Mutations in a nanobody modelled against an LTD domain-containing protein from Schleiferiaceae

The starting design is a 118-residue nanobody (VHH) that sits on its target, an LTD domain-containing protein from Schleiferiaceae (possibly a single domain of it), mainly through CDR3. All structures and outcomes here are computed predictions, not laboratory measurements.

Target sequence: MKIATASLIALIALSSCLKDRKLPIDQGTNPPPPPVRDTVSLLQSNTLRINELVASSSNLSDEFGQNSDWVEIFNPSNTSWVKVTAGKTFLSDSKGNPTKYAFTRDWYIPPRGFLIVFCNSRSSEGQFINTSFGLSSAGEDFVISFQESPSSPLVRVDEMSYAPYDFTKSIGLRPDGTGTTYYEMVMTPNAPNQ

Starting nanobody sequence: QVQLQESGGGLVQAGGSLRLSCAASAAGLIINYMGWYRQAPGKERAAAAAAFSDGDTDAADSVKGRFTISRDNAKNTVYLQMNSLKPEDTAVYYCAAAVNSLVPLFYWGQGTQVTVSS

Predicted structure:
Amino acid sequence: MKIATASLIALIALSSCLKDRKLPIDQGTNPPPPPVRDTVSLLQSNTLRINELVASSSNLSDEFGQNSDWVEIFNPSNTSWVKVTAGKTFLSDSKGNPTKYAFTRDWYIPPRGFLIVFCNSRSSEGQFINTSFGLSSAGEDFVISFQESPSSPLVRVDEMSYAPYDFTKSIGLRPDGTGTTYYEMVMTPNAPNQ
Amino acid sequence: QVQLQESGGGLVQAGGSLRLSCAASAAGLIINYMGWYRQAPGKERAAAAAAFSDGDTDAADSVKGRFTISRDNAKNTVYLQMNSLKPEDTAVYYCAAAVNSLVPLFYWGQGTQVTVSS
């Protein structure tokens, strides 16, 4: 008696009200809106940094329930947001093939913010970023590159090479985004390197 | 996980003032950014003002000098003081928050209508 009719009317009414405004469909997501500060969308050398990398024995589960290799990308700006533009921003595990994975979505990284990328060969961007490649525990490269248009020069935003290391640890820059020497450290995804 | 609740919208005459509030419930998450966005009829949602966890703030050029954002980090609450309102400020105002996660994640309030009559 007291149950179904009120619930149905409430659902219909809520549906009508929600049509009059934009639904917050993507709660807990990274896409924009852009921040009020200047957003850097023309990426140059060091606009983003390869801050921390885990090539084996990962401590993070991807959105597929697997513990996967990951890289932490860092925005070293104290004031600017960085836009990672779909189709213009690339990741690779090879300096000789810097455009192996193209971003398919826009991502925004706040000042001093982090963006974790799973290198799990799933080639998708859903809740997280999943590249088309994995990382070798025998060592290789990681490259962030950018190209404003197909006729523009490719910019190497940041790149590094690594050798086998203690795989109970990560390798990273210390302090965050500083220099080019990578140190073995405790894994600190989405947090300052220690 | 993160829920945002706006208040303070309404109808105001041109030249008047309004103060918007947005409270965030974060359940143990660190909110490193809170901001106000607005969407005028027929337009895309655009940033109006932002407050960062370190106390820094910023505002869009179109509202600088008229809108002031402040943040109470202990309460996870951001305020937007809107002065010298113009009819072009008419919009739905949304609170947004960015949370440190494996990627920066944005959460949105449901919006509050601000209408500035001439």

Residues are numbered sequentially along each chain, not by an antibody scheme. In CDR3, Leu102 pairs its backbone with target Ile116 and packs against target Leu60, Ile116, Phe118 and Phe128. Binder residues 104 to 108 run along the target's proline-rich loop, between Gln27 and Pro33. From CDR1 and CDR2, Tyr33 rests on target Trp81 and Phe52 on target Pro111. Each design below is compared with the parent sequence, meaning the best one found up to that point.

Following Y33D in CDR1 and N100L in CDR3, predicted binding to the target is reduced. In the parent sequence, Tyr33 lies against target Trp81 and Asn100 against target Asn190. The mutant cannot be placed with confidence, so its contacts are unknown. A charge beside an aromatic ring and a hydrocarbon beside an amide are both plausible mismatches.

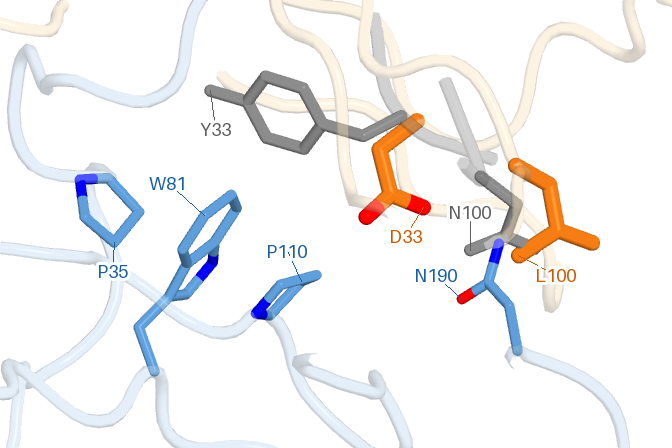
Y33D and N100L laid onto the parent's pose near target Pro35, Trp81, Pro110 and Asn190, with old side chains gray, new ones orange and target residues blue. These views use one predicted model apiece and draw its polar contacts as dashes; the text counts only contacts that most of the models share.

If N32R in CDR1 and L105Y in CDR3 were made, binding would probably be compromised. Asn32 has no steady contact with the target, while Leu105 packs against target Gly28 and Thr29. Both replacements are larger, but the model settles on no reliable pose, and the contacts do not explain the loss.

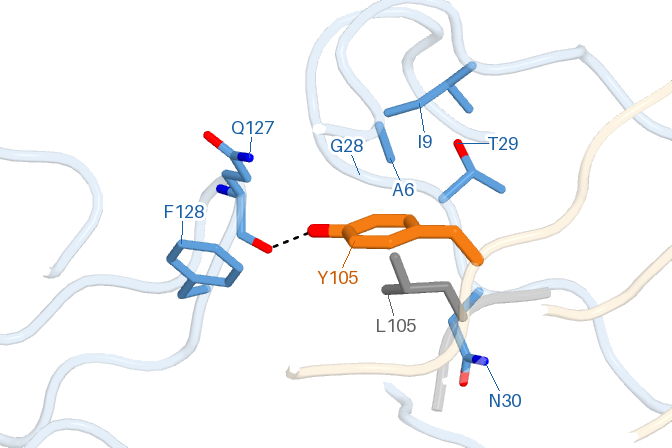
L105Y with target Gly28, Thr29, Asn30, Gln127 and Phe128.

Consider T57E in CDR2 and N100T in CDR3. Relative to the parent sequence, predicted affinity is neither appreciably raised nor lowered. Thr57 makes no lasting target contact, and threonine at 100 keeps a small polar group where asparagine meets target Asn190. That may explain the tolerance, although this pose is also uncertain. The starting design remains the parent sequence.

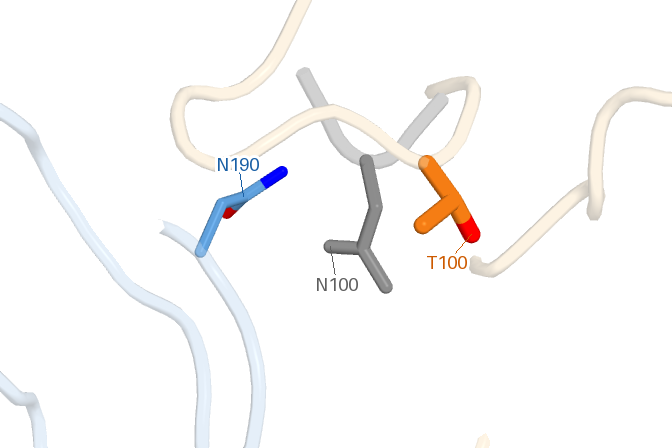
N100T laid onto the parent's pose beside target Asn190.

If L102I and L105R, both in CDR3, are tested, the design should come out far ahead of the parent sequence. Ile102 keeps leucine's hydrophobic partners and its backbone pairing with target Ile116. Arg105 still packs against target Gly28, no longer touches Thr29, and adds hydrogen bonds to the backbones of Gly28 and Gln127. A long hydrogen-bond donor plausibly suits these loop carbonyls. Elsewhere, binder Tyr37 bonds to the backbone of target Pro34, and binder Ala50 meets target Val36. The two mutations share the credit and are carried forward.

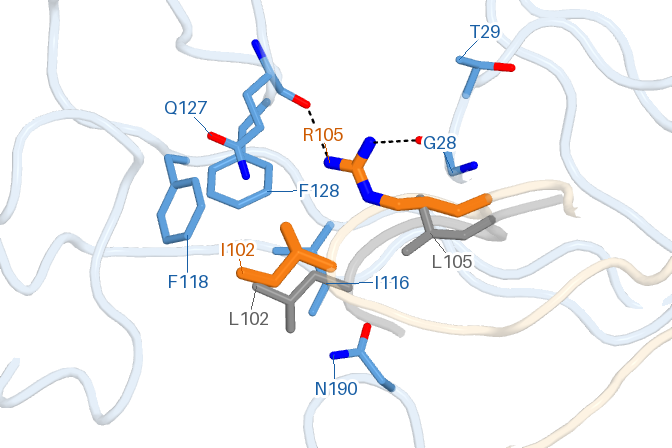
L102I and L105R with target Gly28, Thr29, Ile116, Phe118, Gln127 and Phe128.

Following I102L and Y107S in CDR3, predicted binding is greatly reduced. The first restores the original leucine at the hydrophobic patch around target Phe118, and the second removes a ring that packs against target Gln27 and Gly28. No dependable pose emerges. Isoleucine's branching may favor the extended backbone that pairs with target Ile116, but the missing tyrosine could equally be responsible.

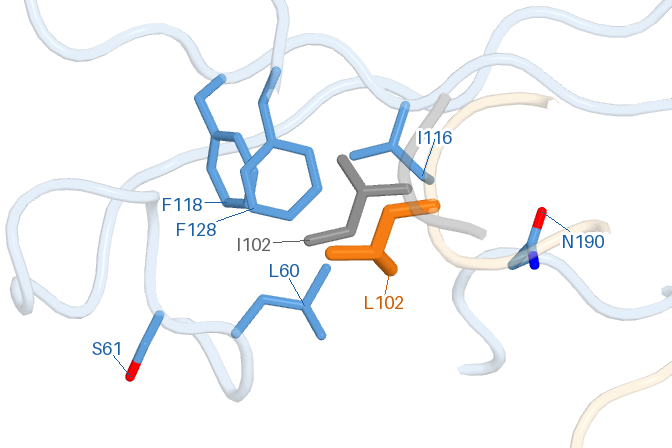
I102L with target Leu60, Ile116, Phe118 and Phe128.

If N32Q in CDR1 and F52T in CDR2 were made, binding would probably be much improved. Asn32 only grazes the target turn from Pro110 to Gly113. Glutamine, one carbon longer, hydrogen bonds to the backbones of target Pro111 and Arg112 and packs against Arg112. Thr52 gives up phenylalanine's packing on Pro111, merely brushing it and target Asn78. The smaller residue may let the loops settle closer, since binder Tyr33 now reaches Pro110 and Pro111 and binder Asp54 forms a salt bridge with Arg112. Binder Ala50 and Pro104 lose some contacts. Both mutations join the parent sequence.

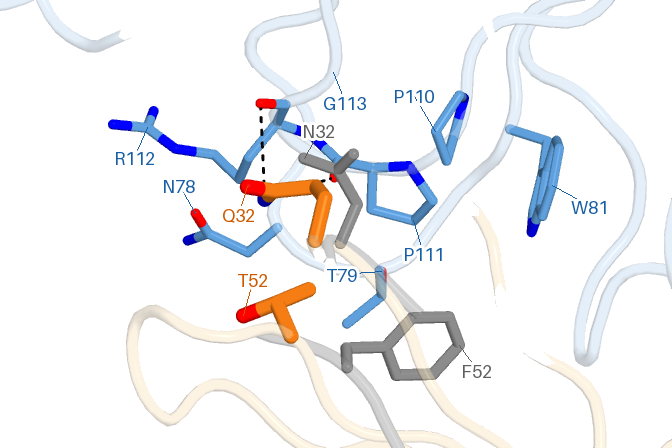
N32Q and F52T with target Asn78, Pro110, Pro111, Arg112 and Gly113.

Consider D58E in CDR2 and F106Y in CDR3. Relative to the parent sequence, predicted affinity is lowered. Glu58 keeps aspartate's salt bridge with target Arg37 and adds a hydrogen bond to target Thr79. Phe106 nestles among target Pro31, Pro32, Pro33, Trp81 and Tyr108. Tyrosine keeps most of this packing, adds contact with target Asn30 and bonds to the backbone of target Tyr108. The added bonds do not account for the decline, though burying a hydroxyl may cost more than it returns.

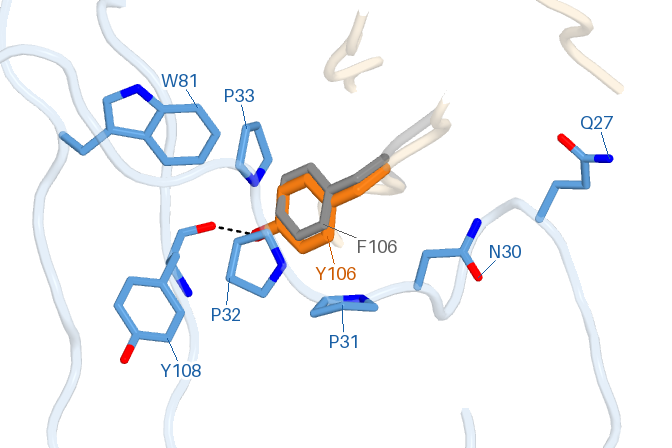
F106Y with target Asn30, Pro31, Pro32, Pro33, Trp81 and Tyr108.

If A98L and P104N in CDR3 are tested, the design should fall far behind the parent sequence. Ala98 and Pro104 both pack against target Pro110, and the mutant has no trustworthy pose. Leucine may crowd this spot, while asparagine gives up the rigidity and nonpolar surface of proline.

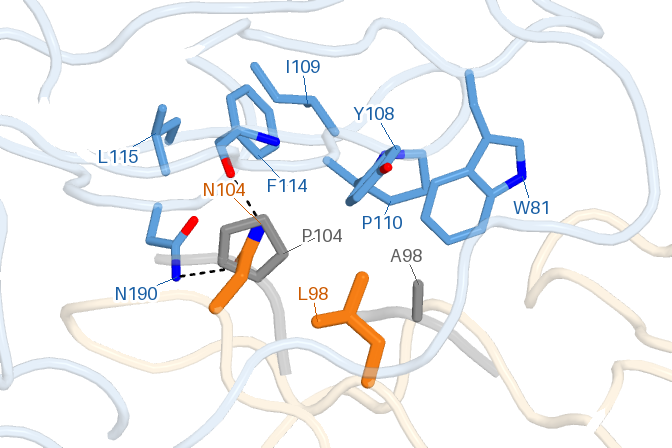
A98L and P104N with target Trp81, Tyr108, Pro110 and Phe114.

Following Y33V in CDR1 and F106Y in CDR3, predicted binding is sharply reduced. Tyr33 hydrogen bonds to target Trp81 and packs against it, Pro110 and Pro111. Valine loses the bond and the Pro110 contact, perhaps because it is too short. Tyr106 again bonds to the backbone of target Tyr108 but leaves target Pro31 and Pro32. The salt bridge between binder Asp54 and target Arg112 also disappears.

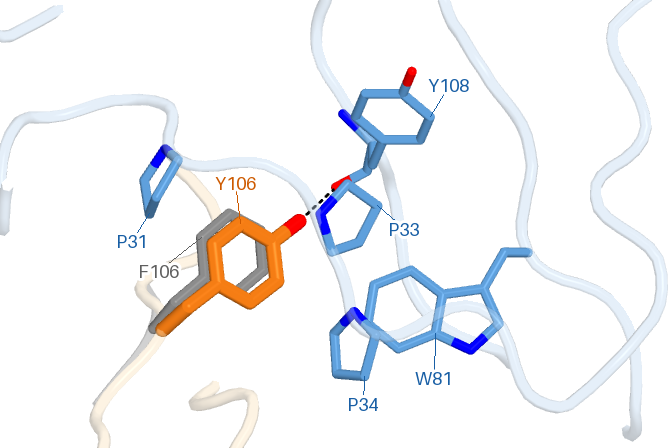
F106Y, with the parent laid onto the new pose, near target Pro31, Pro33, Trp81 and Tyr108.

If Y33M in CDR1 and R105N in CDR3 were made, binding would probably be severely compromised. Methionine replaces the ring lying against target Trp81, Pro110 and Pro111 with a flexible chain. Asparagine shortens Arg105, which in this parent only skims target Gln127 and Phe128. The mutant's placement is too uncertain to show which change matters.

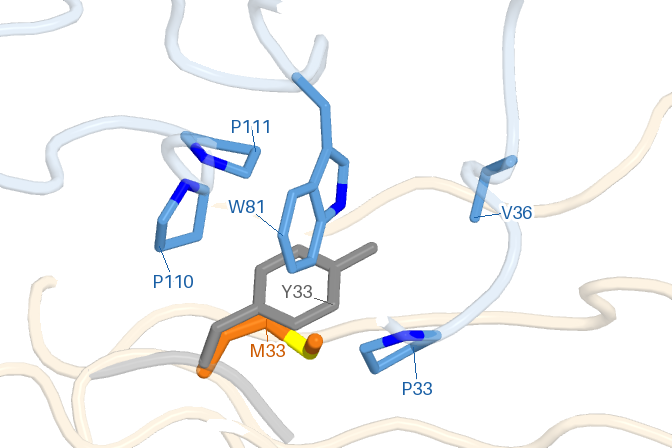
Y33M laid onto the parent's pose near target Trp81, Pro110 and Pro111.

Consider Y33L in CDR1 and D56S in CDR2. Relative to the parent sequence, predicted affinity is raised. Leu33 gives up tyrosine's contacts with target Trp81 but keeps both Pro110 and Pro111, suggesting that a fit against the prolines matters more than the hydrogen bond. Ser56 packs against target Asn78, as aspartate does, and adds a hydrogen bond to it. Binder Gln32 gains packing on Pro110, Asp54 gains packing on target Arg112, and the backbone of Ala59 bonds to target Arg37. The pair is carried forward, with neither mutation's share isolated.

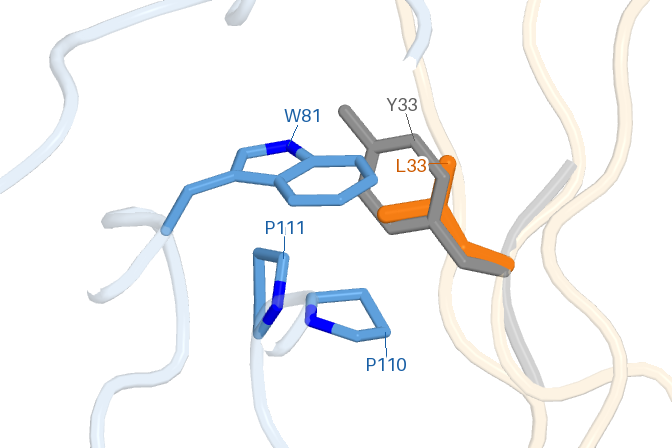
Y33L, with the parent laid onto the new pose, near target Trp81, Pro110 and Pro111.

If D58L in CDR2 and I102G in CDR3 are tested, the design should finish well behind the parent sequence, by a wide margin. Leu58 keeps target Val36 and Thr79 and reaches Pro111, but cannot form the salt bridge with Arg37. Gly102 preserves the backbone pairing with target Ile116 while losing all packing on Ile116, Phe118 and Phe128, along with a bond to Asn190. The pose shifts, and binder Gln32 loses its bond to Pro111. Backbone pairing alone appears insufficient to anchor CDR3.

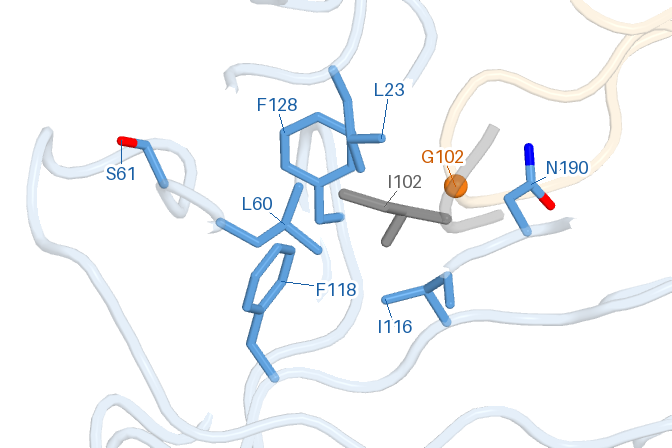
I102G with target Leu60, Ile116, Phe118, Phe128 and Asn190.

Following A98R and F106Y in CDR3, predicted binding is greatly reduced, and the model finds no convincing pose. Arginine puts a long, charged chain where alanine fits against target Pro110, and tyrosine adds a hydroxyl to the ring lying among the target's loop prolines and Trp81. Both larger residues tried at 98 accompany large losses, which suggests limited room there.

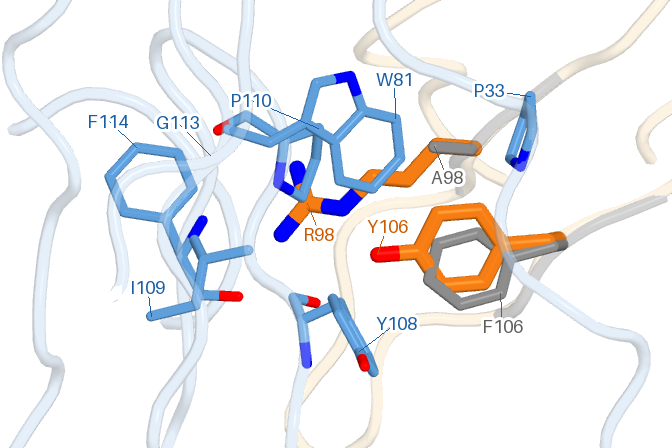
A98R and F106Y laid onto the parent's pose near target Pro33, Trp81, Tyr108 and Pro110.

If I30V in CDR1 and A50D in CDR2 were made, binding would probably be compromised. Val30 loses isoleucine's packing on target Ala191 and only brushes Asn190. Asp50 forms a salt bridge with target Arg37, where alanine scarcely reaches Val36. However, binder Leu33 exchanges target Pro110 and Pro111 for Trp81, and binder Gln32 loses its bond to Pro111. The new charge pair seems not to repay the loosened hold of CDR1.

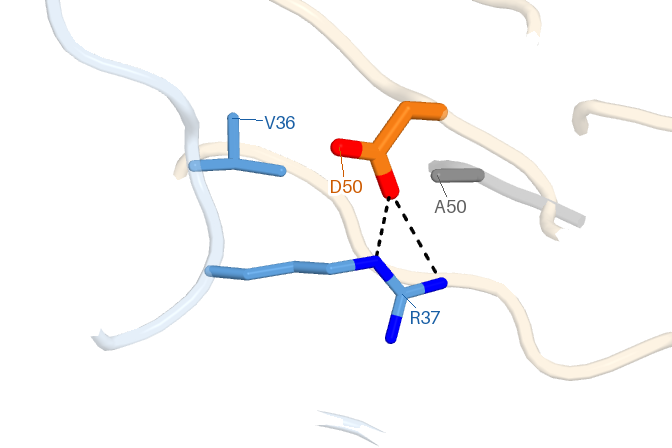
A50D with target Val36 and Arg37.

Consider L33F in CDR1 and S56D in CDR2. Relative to the parent sequence, predicted affinity is greatly lowered. Phe33 packs against target Trp81 instead of Pro110 and Pro111, and the restored Asp56 loses the hydrogen bond to target Asn78. Binder Ile30 leaves target Ala191, and Gln32 loses its packing on Pro110 and its bond to Pro111. Since an earlier parent accommodates tyrosine at 33 alongside Asp56, ring size alone is an unlikely explanation.

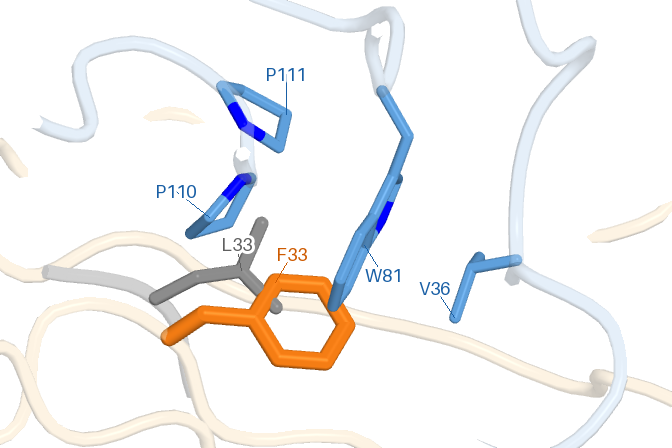
L33F with target Val36, Trp81, Pro110 and Pro111.

The best design overall carries N32Q, Y33L, F52T, D56S, L102I and L105R. It is predicted to bind far better than the starting design, and its interface is modelled with confidence.

Final nanobody sequence: QVQLQESGGGLVQAGGSLRLSCAASAAGLIIQLMGWYRQAPGKERAAAAAATSDGSTDAADSVKGRFTISRDNAKNTVYLQMNSLKPEDTAVYYCAAAVNSIVPRFYWGQGTQVTVSS

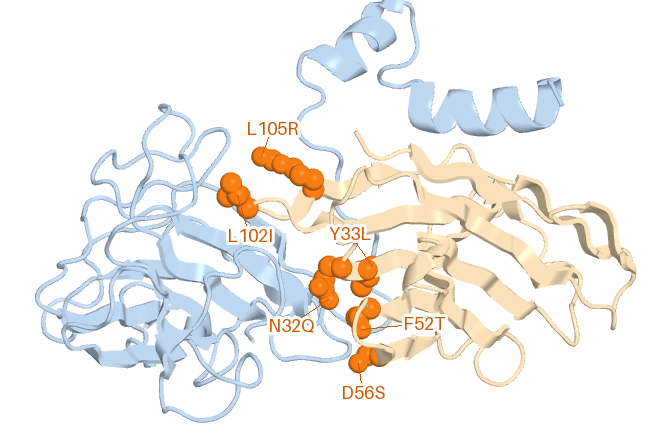
The final complex, with the target pale blue, the binder pale orange and side chains that differ from the start shown as orange spheres.

The predictions favor a binder that holds several parts of this target at once, although the paired mutations leave individual contributions uncertain. In CDR3, they favor isoleucine at 102, pairing with target Ile116 and covering Phe118 and Phe128, with arginine at 105 reaching the Gln127 backbone. Phenylalanine suits position 106, against the proline-rich loop and Trp81, while Ala98 and Pro104 fit closely on Pro110. In CDR1, Gln32 bonds to the backbone of the target's Pro111 and Arg112 turn, and Leu33 packs against its prolines. CDR2 does best with small polar residues at 52 and 56 and aspartates at 54 and 58, facing target Arg112 and Arg37. The predictions argue against bulk at 98, tyrosine at 106, removing the side chain at 102, and gaining a polar contact at the expense of CDR1's hold on Pro110 and Pro111.